# Substitutions in a nanobody against an Erythrobacteraceae thymidylate synthase

The surface covered by this nanobody combined an exposed stretch of β-strand, the loop residues at either end of it, and a neighboring helical face bearing both leucines and acidic side chains. It belonged to a protein annotated as thymidylate synthase from Erythrobacteraceae, of which the sequence here may be a single domain.

Target sequence: MDSETVIARNEDIVAREVGGETVLLDLQGGTYYGLNEVGGRIWAMLETDSHSIAAICDVLETEFDAARGELEADVKALTADLKENGLVSLTG

Starting nanobody: QVQLVETGGGSVQAGDSLTLSCAASERVDSFARMGWYRQVPGKEREPVAALGKSGSLMNYADSVEGRFTISRDNAKNTMYLRMSSLKPEDTAVYYCAANLEPSEDGSFDYWGQGTQVTVSS

The two are predicted to dock like this:
């Protein structure tokens, strides 16, 4: 997985914001997930289109006070978590 | 060798809140997965909440959704379970658990000794 990897939401995932956190429901398995503020922002970016890790980091770098290298590591780790749980698909 | 120590258990009334802490001998951001389980006497240990390596994705048992929040604080090297709107049904021994490496069968390698939570009606 590298910065050109493209991330897209899988189908049948419903999202809802509660108290600054995003709650996801996987309709196929009935499993509930939570995303913190940064994770919720990433999830929101994927609502209308897929994005590469680099594109996600470009946006986050303008919105959060963190070094680019840390953002890339965090986005890659979250992407792996999301894929492992069947919430996103990766291409590229 | 990883050591996990739970604190914060106790006796409370229904509707109260309580926060459990899990201190780890390794950095909490180095684990592939951490989580909380609970066990009622005579029943099998059941999952409550889990946190992925990113610290940004959490999953919860249906019975606690909306009431419990798992989190971690890398600076304090601690994982937390914030429990609100507690019910008598939440009475159990709560365990923290962790893996250093991913596990395909969902099992955990390291466990704490547990902390008792008792919720009175």
């Amino acid at each position: 997985m590298d910065s050109e990897t493209v991330i897209a939401r899988n189908e049948d995932i419903v999202a809802r914001e509660v108290g600054g956190e995003t709650v996801l429901l996987d309709l196929q398995g009935g499993t509930y997930y939570g995303l913190n503020e940064v994770g919720g922002r990433i999830w929101a970016m994927l609502e209308t289109d897929s994005h590469s890790i680099a594109a996600i980091c470009d946006v986050l770098e303008t919105e959060f006070d963190a070094a680019r290298g840390e953002l890339e590591a965090d986005v890659k780790a979250l992407t792996a978590d999301l894929k492992e749980n069947g919430l996103v698909s990766l291409t590229g | 060798q990883v050591q996990l120590v739970e604190t914060g258990g106790g006796s409370v009334q229904a509707g109260d809140s309580l926060t459990l802490s899990c201190a780890a001998s390794e950095r909490v951001d180095s684990f592939a997965r951490m989580g909380w389980y609970r066990q009622v006497p005579g029943k099998e240990r059941e999952p409550v909440a889990a946190l992925g390596k990113s610290g940004s994705l959490m999953n919860y048992a249906d019975s606690v959704e909306g009431r419990f929040t798992i989190s971690r604080d890398n600076a304090k090297n601690t994982m937390y379970l914030r429990m609100s709107s507690l019910k008598p049904e939440d009475t159990a021994v709560y365990y923290c658990a962790a893996n250093l490496e991913p596990s395909e069968d969902g099992s955990f390698d390291y466990w704490g000794q547990g902390t008792q939570v008792t919720v009175s009606s």

All structures and outcomes here are computational predictions, not experimental measurements. Residues are numbered sequentially along each chain, not by an antibody scheme.

In the starting model, CDR2 and the adjoining framework formed the interface. The binder's S56, M58 and Y60 made backbone-to-backbone hydrogen bonds with target N36, G34 and Y32, respectively. Binder L57 lay against target Y33, L35, D81, L82, N85 and L87. On the helical face, binder K53 and S54 hydrogen-bonded to target D81, and S54 also touched A77 and L78.

A script chose the substitutions, all in the binder. Each trial was built on and compared with the baseline, meaning the best design up to that point.

## Trial 1: G52Y

G52Y was favored by the calculation. The glycine, in CDR2, had only grazed target D81, whereas tyrosine packed against D81 and hydrogen-bonded to target N85. A tyrosine offers a flat ring for packing and a hydroxyl for a polar partner, which plausibly suited this polar part of the helix. The gain came despite the loss of binder K53's backbone bond to D81, L57's contact with N85 and M58's contact with target L35. G52Y entered the baseline.

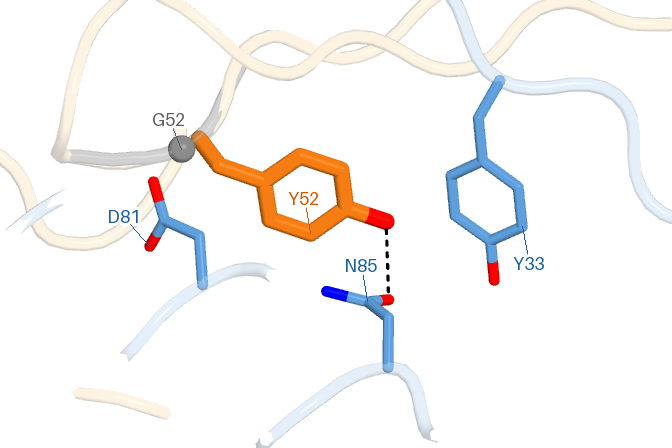
G52Y beside target Y33, D81 and N85, with the old residue in gray, the new side chain in orange and the target's residues in blue. Here and below, any dashes link polar atoms that lie close in one sampled model; only those that persist from model to model count as bonds in the text.

## Trial 2: S54E+N59K

With S54E+N59K, predicted affinity rose. Both sites are in CDR2. At 54, glutamate gave up serine's hydrogen bonds to target D81 and its packing on A77 and L78, and merely brushed N36. At 59, lysine kept asparagine's contact with target Y33, extended it to T31 and hydrogen-bonded to N85.

Elsewhere, binder R33 in CDR1 formed a salt bridge with target E84, and binder Y60 settled against target Y32. The binder lost the packing of Y52 on N85, L57 on L87 and D62 on Y32. The long lysine, able to lie across a ring and still reach a polar group, looked the likelier contributor, but neither substitution was tested alone. Both were carried forward, making the baseline G52Y+S54E+N59K.

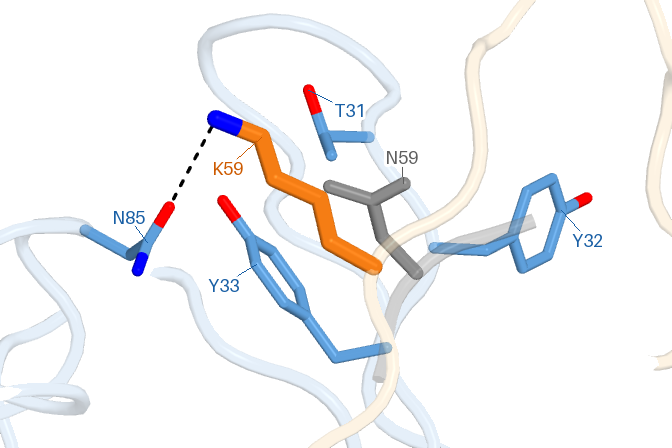
N59K shown with target T31, Y32, Y33 and N85.

## Trial 3: Y52W

Y52W gave a much poorer predicted binder. Tyrosine had packed on target D81; tryptophan packed on D81 and N85 and hydrogen-bonded to D81 and E84. These contacts did not explain the drop. The larger ring may have fitted awkwardly against the helix, and a well-connected side chain evidently did not guarantee a better prediction. Y52 was retained.

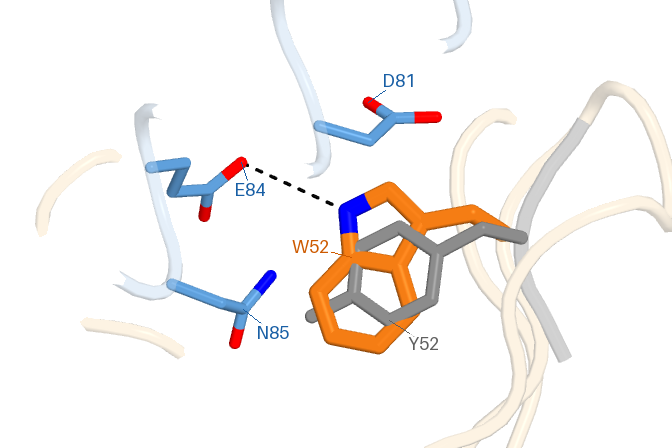
Y52W shown with target D81, E84 and N85.

## Trial 4: Y52H+G55N

The calculation strongly disfavored Y52H+G55N. Histidine preserved the packing on target D81 and added a hydrogen bond to it. Further along CDR2, where glycine had hardly reached target N36, asparagine made a backbone hydrogen bond with that residue. However, the salt bridge between binder R33 and target E84 disappeared. That loss may have mattered, as may the removal of a flexible glycine from the loop, but the two substitutions could not be judged separately. Neither was kept.

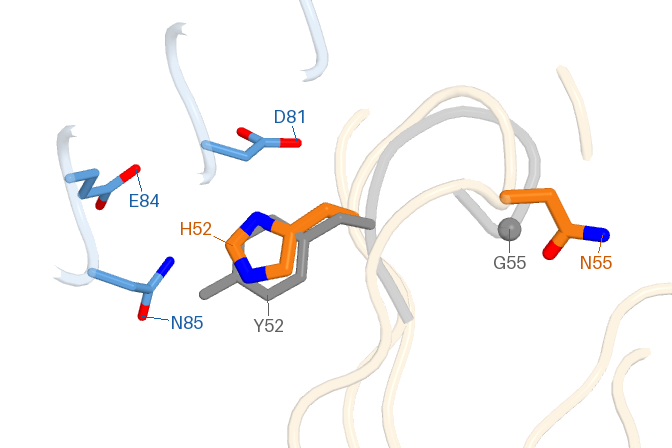
Y52H+G55N shown with target D81, E84 and N85.

## Trial 5: R33L+L57K

Predicted affinity fell sharply with R33L+L57K. The variant could not be placed reliably on the target, so only the old contacts could guide interpretation. Binder R33 had paired with target E84, which leucine cannot do. Binder L57 had nestled among target Y33, L35, D81 and L82, where lysine would bring a charge into largely nonpolar surroundings, even with D81 nearby. Either change could have been responsible, and the baseline stood.

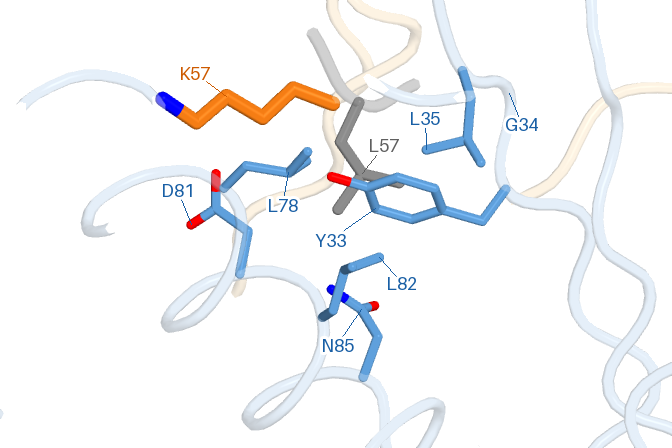
L57K shown with target Y33, G34, L35, L78, D81, L82 and N85.

## Trial 6: Y52I

Y52I was predicted to be very harmful. No dependable binding pose emerged to replace the one in which tyrosine rested on target D81. Isoleucine branches close to the backbone and has neither a flat ring nor a polar tip, so it may have been the wrong shape and chemistry for this acidic surface. The substitution was discarded.

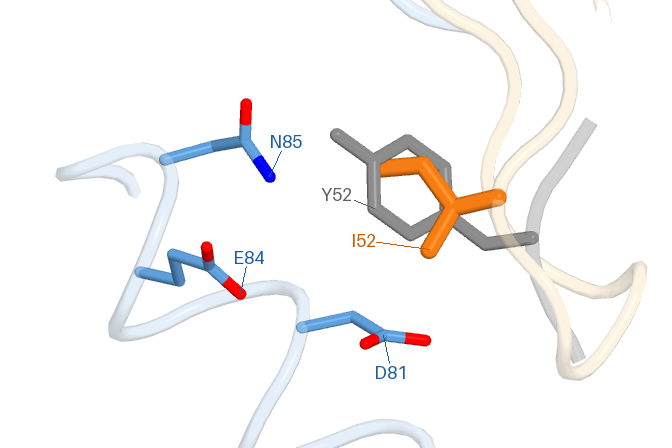
Y52I shown with target D81, E84 and N85.

## Trial 7: S56G

S56G was predicted to be essentially harmless. Glycine kept this CDR2 position's backbone-to-backbone hydrogen bond with target N36. Serine's packing on target L78 was lost, as was binder L57's contact with target L35. The serine side chain therefore seemed to contribute little. With no gain to carry forward, S56 stayed in the baseline.

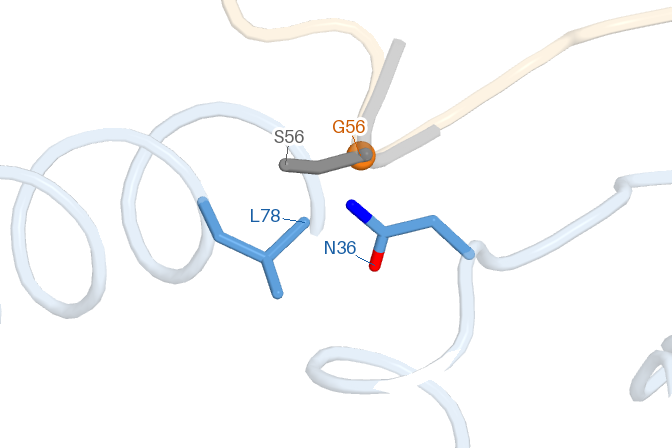
S56G shown with target N36 and L78.

## Trial 8: G55H+L57Q

G55H+L57Q was heavily disfavored by the calculation, which left the binder's placement uncertain. Histidine added bulk where glycine had only skimmed target N36. Glutamine put a polar amide where leucine had packed against target Y33, L35, D81 and L82. A strained loop and poorer hydrophobic packing were both plausible causes, and this pair could not distinguish them. Both were dropped.

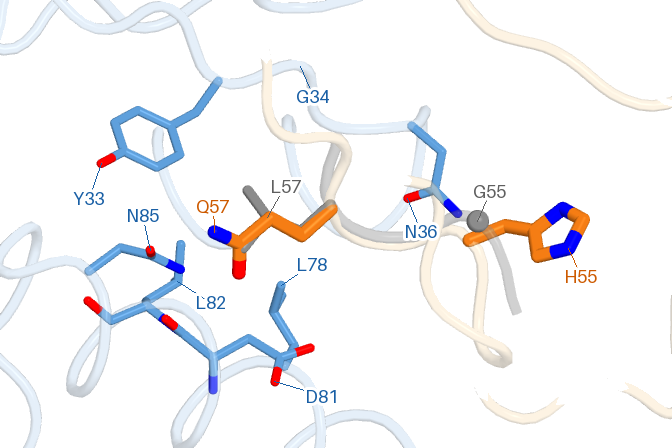
G55H+L57Q shown with target Y33, G34, N36, L78, D81, L82 and N85.

## Trial 9: Y52G+L57P

The Y52G+L57P variant was a far poorer predicted binder and had no convincing pose. Returning to glycine at 52 removed the ring that lay on target D81. Proline at 57 shortened the side chain reaching toward target Y33, L35 and L82, and it restricted the backbone between binder residues that bonded to the target's main chain. Glycine at 52 had been compatible with a pose in the starting design, which cast some suspicion on proline without isolating it. The baseline was unchanged.

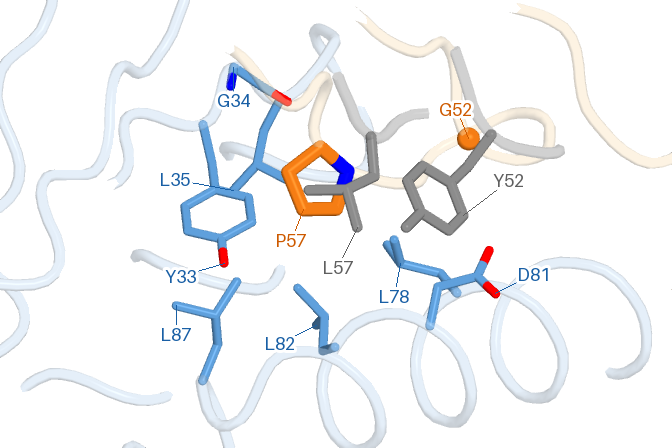
Y52G+L57P, with the variant laid onto the earlier design's pose, beside target Y33, G34, L35, L78, D81, L82 and L87.

## Trial 10: M58N

M58N lowered predicted affinity, though not drastically. Asparagine maintained this CDR2 residue's backbone-to-backbone hydrogen bond with target G34 but lost methionine's packing on G34 and L35. A glycine leaves the surface of a strand open, and the long, flexible methionine probably covered it better than a short polar side chain could. M58 was kept.

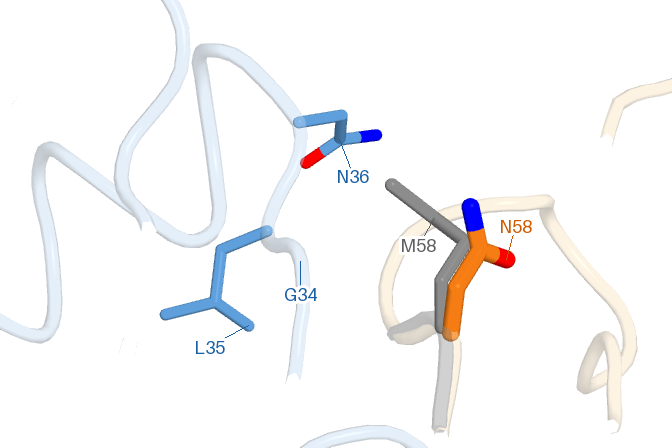
M58N shown with target G34, L35 and N36.

## Trial 11: L57W

For L57W, the calculation showed a steep fall in predicted affinity, and no trustworthy complex was obtained. Because this substitution was made alone, it showed directly that position 57 was sensitive. Tryptophan is hydrophobic, but it was probably too large for the space leucine occupied among target Y33, L35, D81 and L82. Leucine remained.

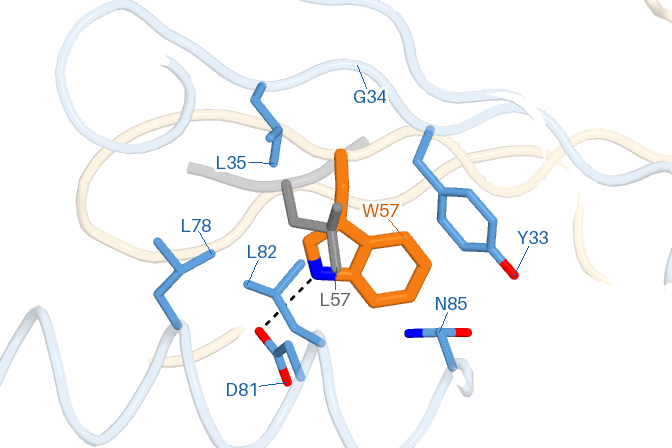
L57W shown with target Y33, G34, L35, L78, D81, L82 and N85.

## Trial 12: Y52G+L57A

Y52G+L57A was predicted to be highly harmful, and the model did not settle on a credible pose. The pair stripped away the ring on target D81 and most of the side chain contacting target Y33, L35 and L82. Alanine does not constrain the backbone as proline does, so lost packing was a reasonable explanation, although its share at each position was unknown. Neither substitution was adopted.

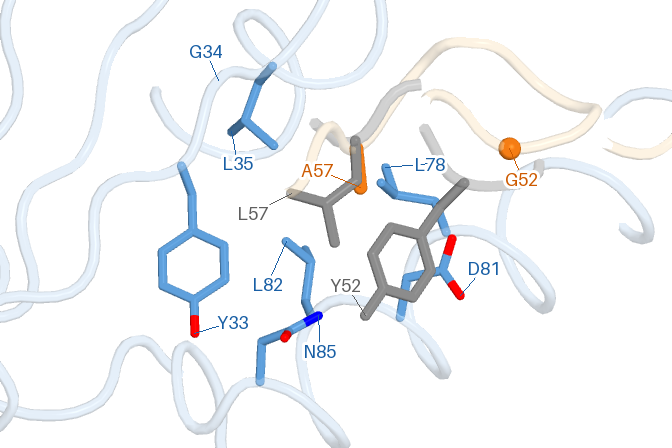
Y52G+L57A shown with target Y33, G34, L35, L78, D81, L82 and N85.

## Trial 13: Y52D

The calculation weighed heavily against Y52D and gave no reliable placement. Aspartate replaced the ring on target D81 with a short, negatively charged group, near both D81 and E84. Repulsion was a likely factor for this variant, but the poor results with uncharged tryptophan and isoleucine suggested that the site was also particular about shape. The baseline kept its tyrosine.

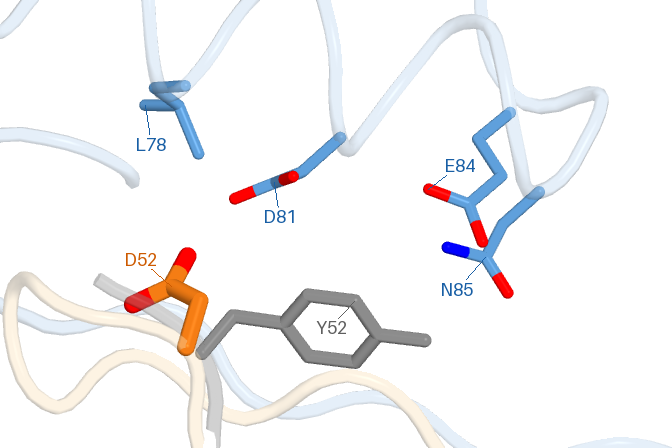
Y52D, with the variant laid onto the earlier design's pose, beside target L78, D81, E84 and N85.

## Trial 14: E54S+S56H

E54S+S56H left predicted affinity about level. Unlike the nearly detached glutamate, serine at 54 packed on target A77 and L78 and hydrogen-bonded to D81. Histidine at 56 kept the backbone bond to target N36 and the contact with L78, added hydrogen bonds to N36 and D74, and packed against N36, V38 and D74.

Binder Y52, L57 and E65 also regained contacts with target N85, L87 and Y32, respectively, while binder K59 lost its hydrogen bond to N85. That loss may have offset the gains, or the added contacts may have been worth little. The pair was not carried forward.

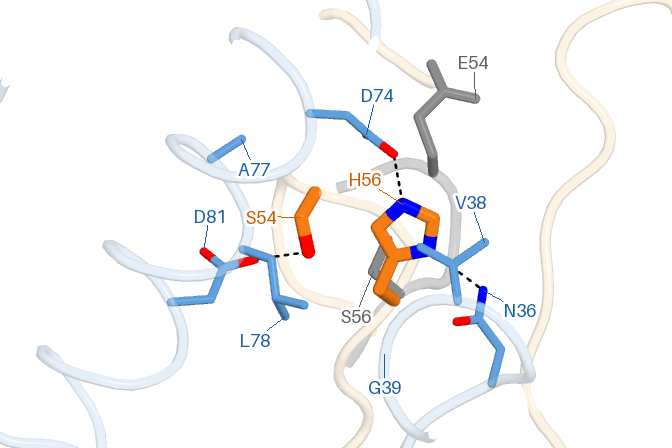
E54S+S56H shown with target N36, V38, G39, D74, A77, L78 and D81.

## Trial 15: S56T+M58K

The calculation was largely indifferent to S56T+M58K. Both positions held their backbone bonds, to target N36 and G34 respectively. Threonine packed on N36 instead of L78. Lysine lost methionine's packing on G34 and L35 but formed a salt bridge with target E21. Since asparagine had lost the same packing and fared worse, the salt bridge may have compensated, although a contribution from threonine could not be excluded. The baseline stayed as it was.

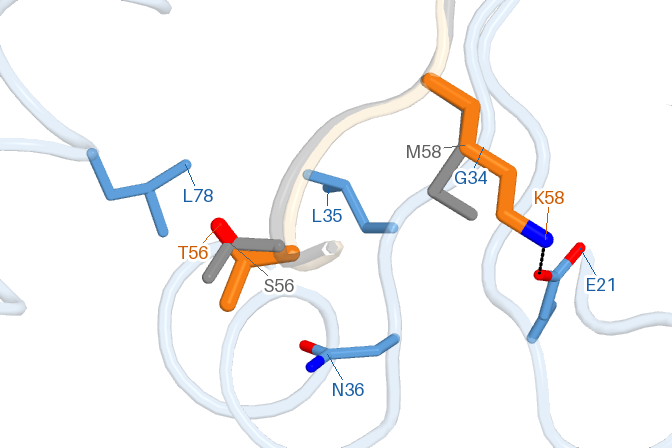
S56T+M58K shown with target E21, G34, L35, N36 and L78.

## Trial 16: E54I

E54I produced a large drop in predicted affinity. Glutamate had scarcely met target N36, whereas isoleucine packed on target V38, L71 and D74 and made backbone hydrogen bonds to N36 and D74. The whole pose shifted as well. Binder R33 exchanged target E84 for D81 as its salt-bridge partner, and binder Y52 picked up A77 and L78. Binder S56 lost L78, and binder L57 lost L82. The hydrophobic side chain appeared to have found a patch of its own at the expense of the overall fit. E54 was retained.

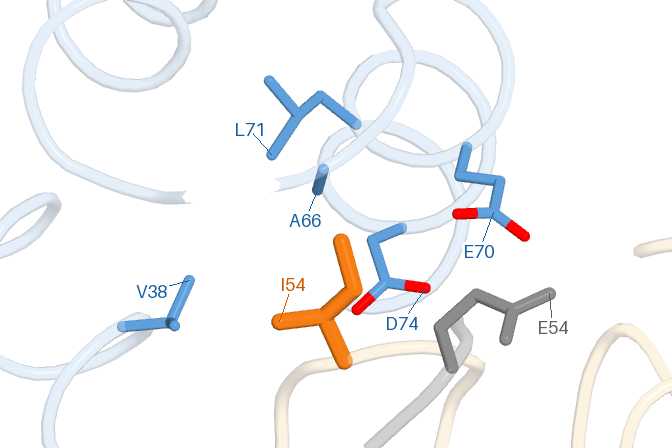
E54I, with the old binder laid onto the new pose, beside target V38, A66, E70, L71 and D74.

## Trial 17: K53M

K53M gave a better predicted binder. The lysine, in CDR2, had made only a glancing contact with target D81, and methionine had no persistent contact with the target. Binder S56 lost its backbone bond to target N36 and its packing on L78, and binder L57 lost L35. The contacts thus offered no explanation for the gain, though an indirect effect on the loop's conformation was possible. K53M joined the baseline.

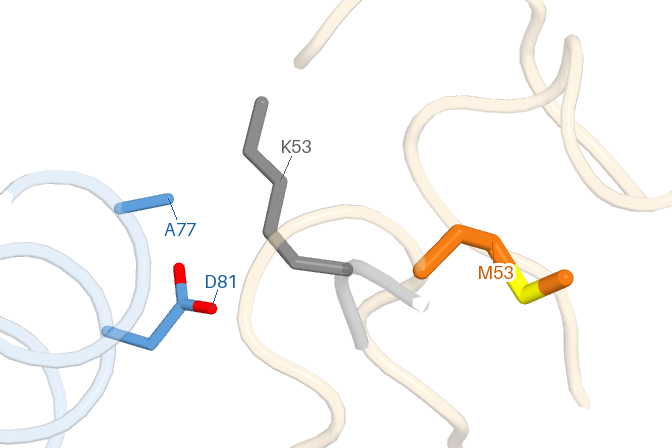
K53M shown with target A77 and D81.

## The resulting design

The best design overall carried G52Y+K53M+S54E+N59K. It was a far better predicted binder than the starting nanobody, and its interface was modelled with confidence.

Final nanobody: QVQLVETGGGSVQAGDSLTLSCAASERVDSFARMGWYRQVPGKEREPVAALYMEGSLMKYADSVEGRFTISRDNAKNTMYLRMSSLKPEDTAVYYCAANLEPSEDGSFDYWGQGTQVTVSS

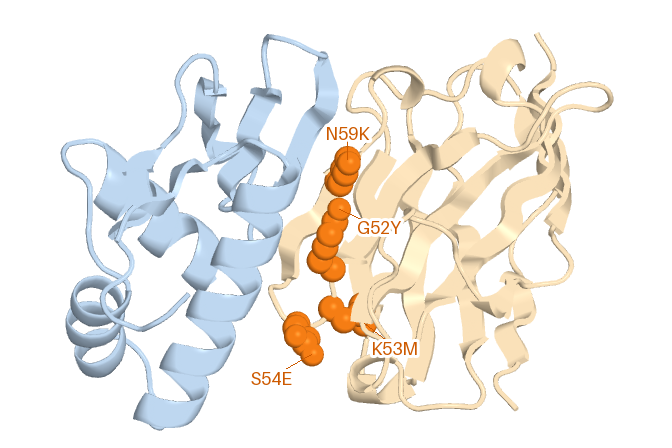
The whole final complex, with the target in pale blue, the binder in pale orange and the side chains that differ from the start as orange spheres.

## What this target wants from a binder

The predictions favored a binder that paired its backbone with the target's strand while reaching side chains onto the adjacent helix. In the final model, binder M58 and Y60 bonded to the main chain of target G34 and Y32, with binder D62 resting against target G30. Position 58 favored a long side chain: methionine covered target G34 and L35, and lysine reaching E21 was tolerated alongside S56T.

Binder position 57 favored a medium-sized hydrophobic residue, with leucine packed against target Y33, D81 and L82. Every variant that replaced it fared much worse, although only tryptophan was tested alone. Position 52 favored tyrosine specifically, with its ring on target D81 and a hydrogen bond to N85. The best design also used long, positively charged side chains on either side: binder R33 paired with target E84, and binder K59 lay across target T31 and Y33 to bond with N85. Their individual contributions were not isolated.

Position 56 was permissive, position 54 accommodated glutamate or serine, and methionine was preferred to lysine at 53 for reasons the contacts did not reveal. The predictions argued against tryptophan, isoleucine or aspartate at 52, tryptophan at 57, asparagine at 58 and isoleucine at 54. They also suggested caution in replacing G55, which was changed only in disfavored pairs. Throughout, additional contacts alone were a poor guide to predicted affinity.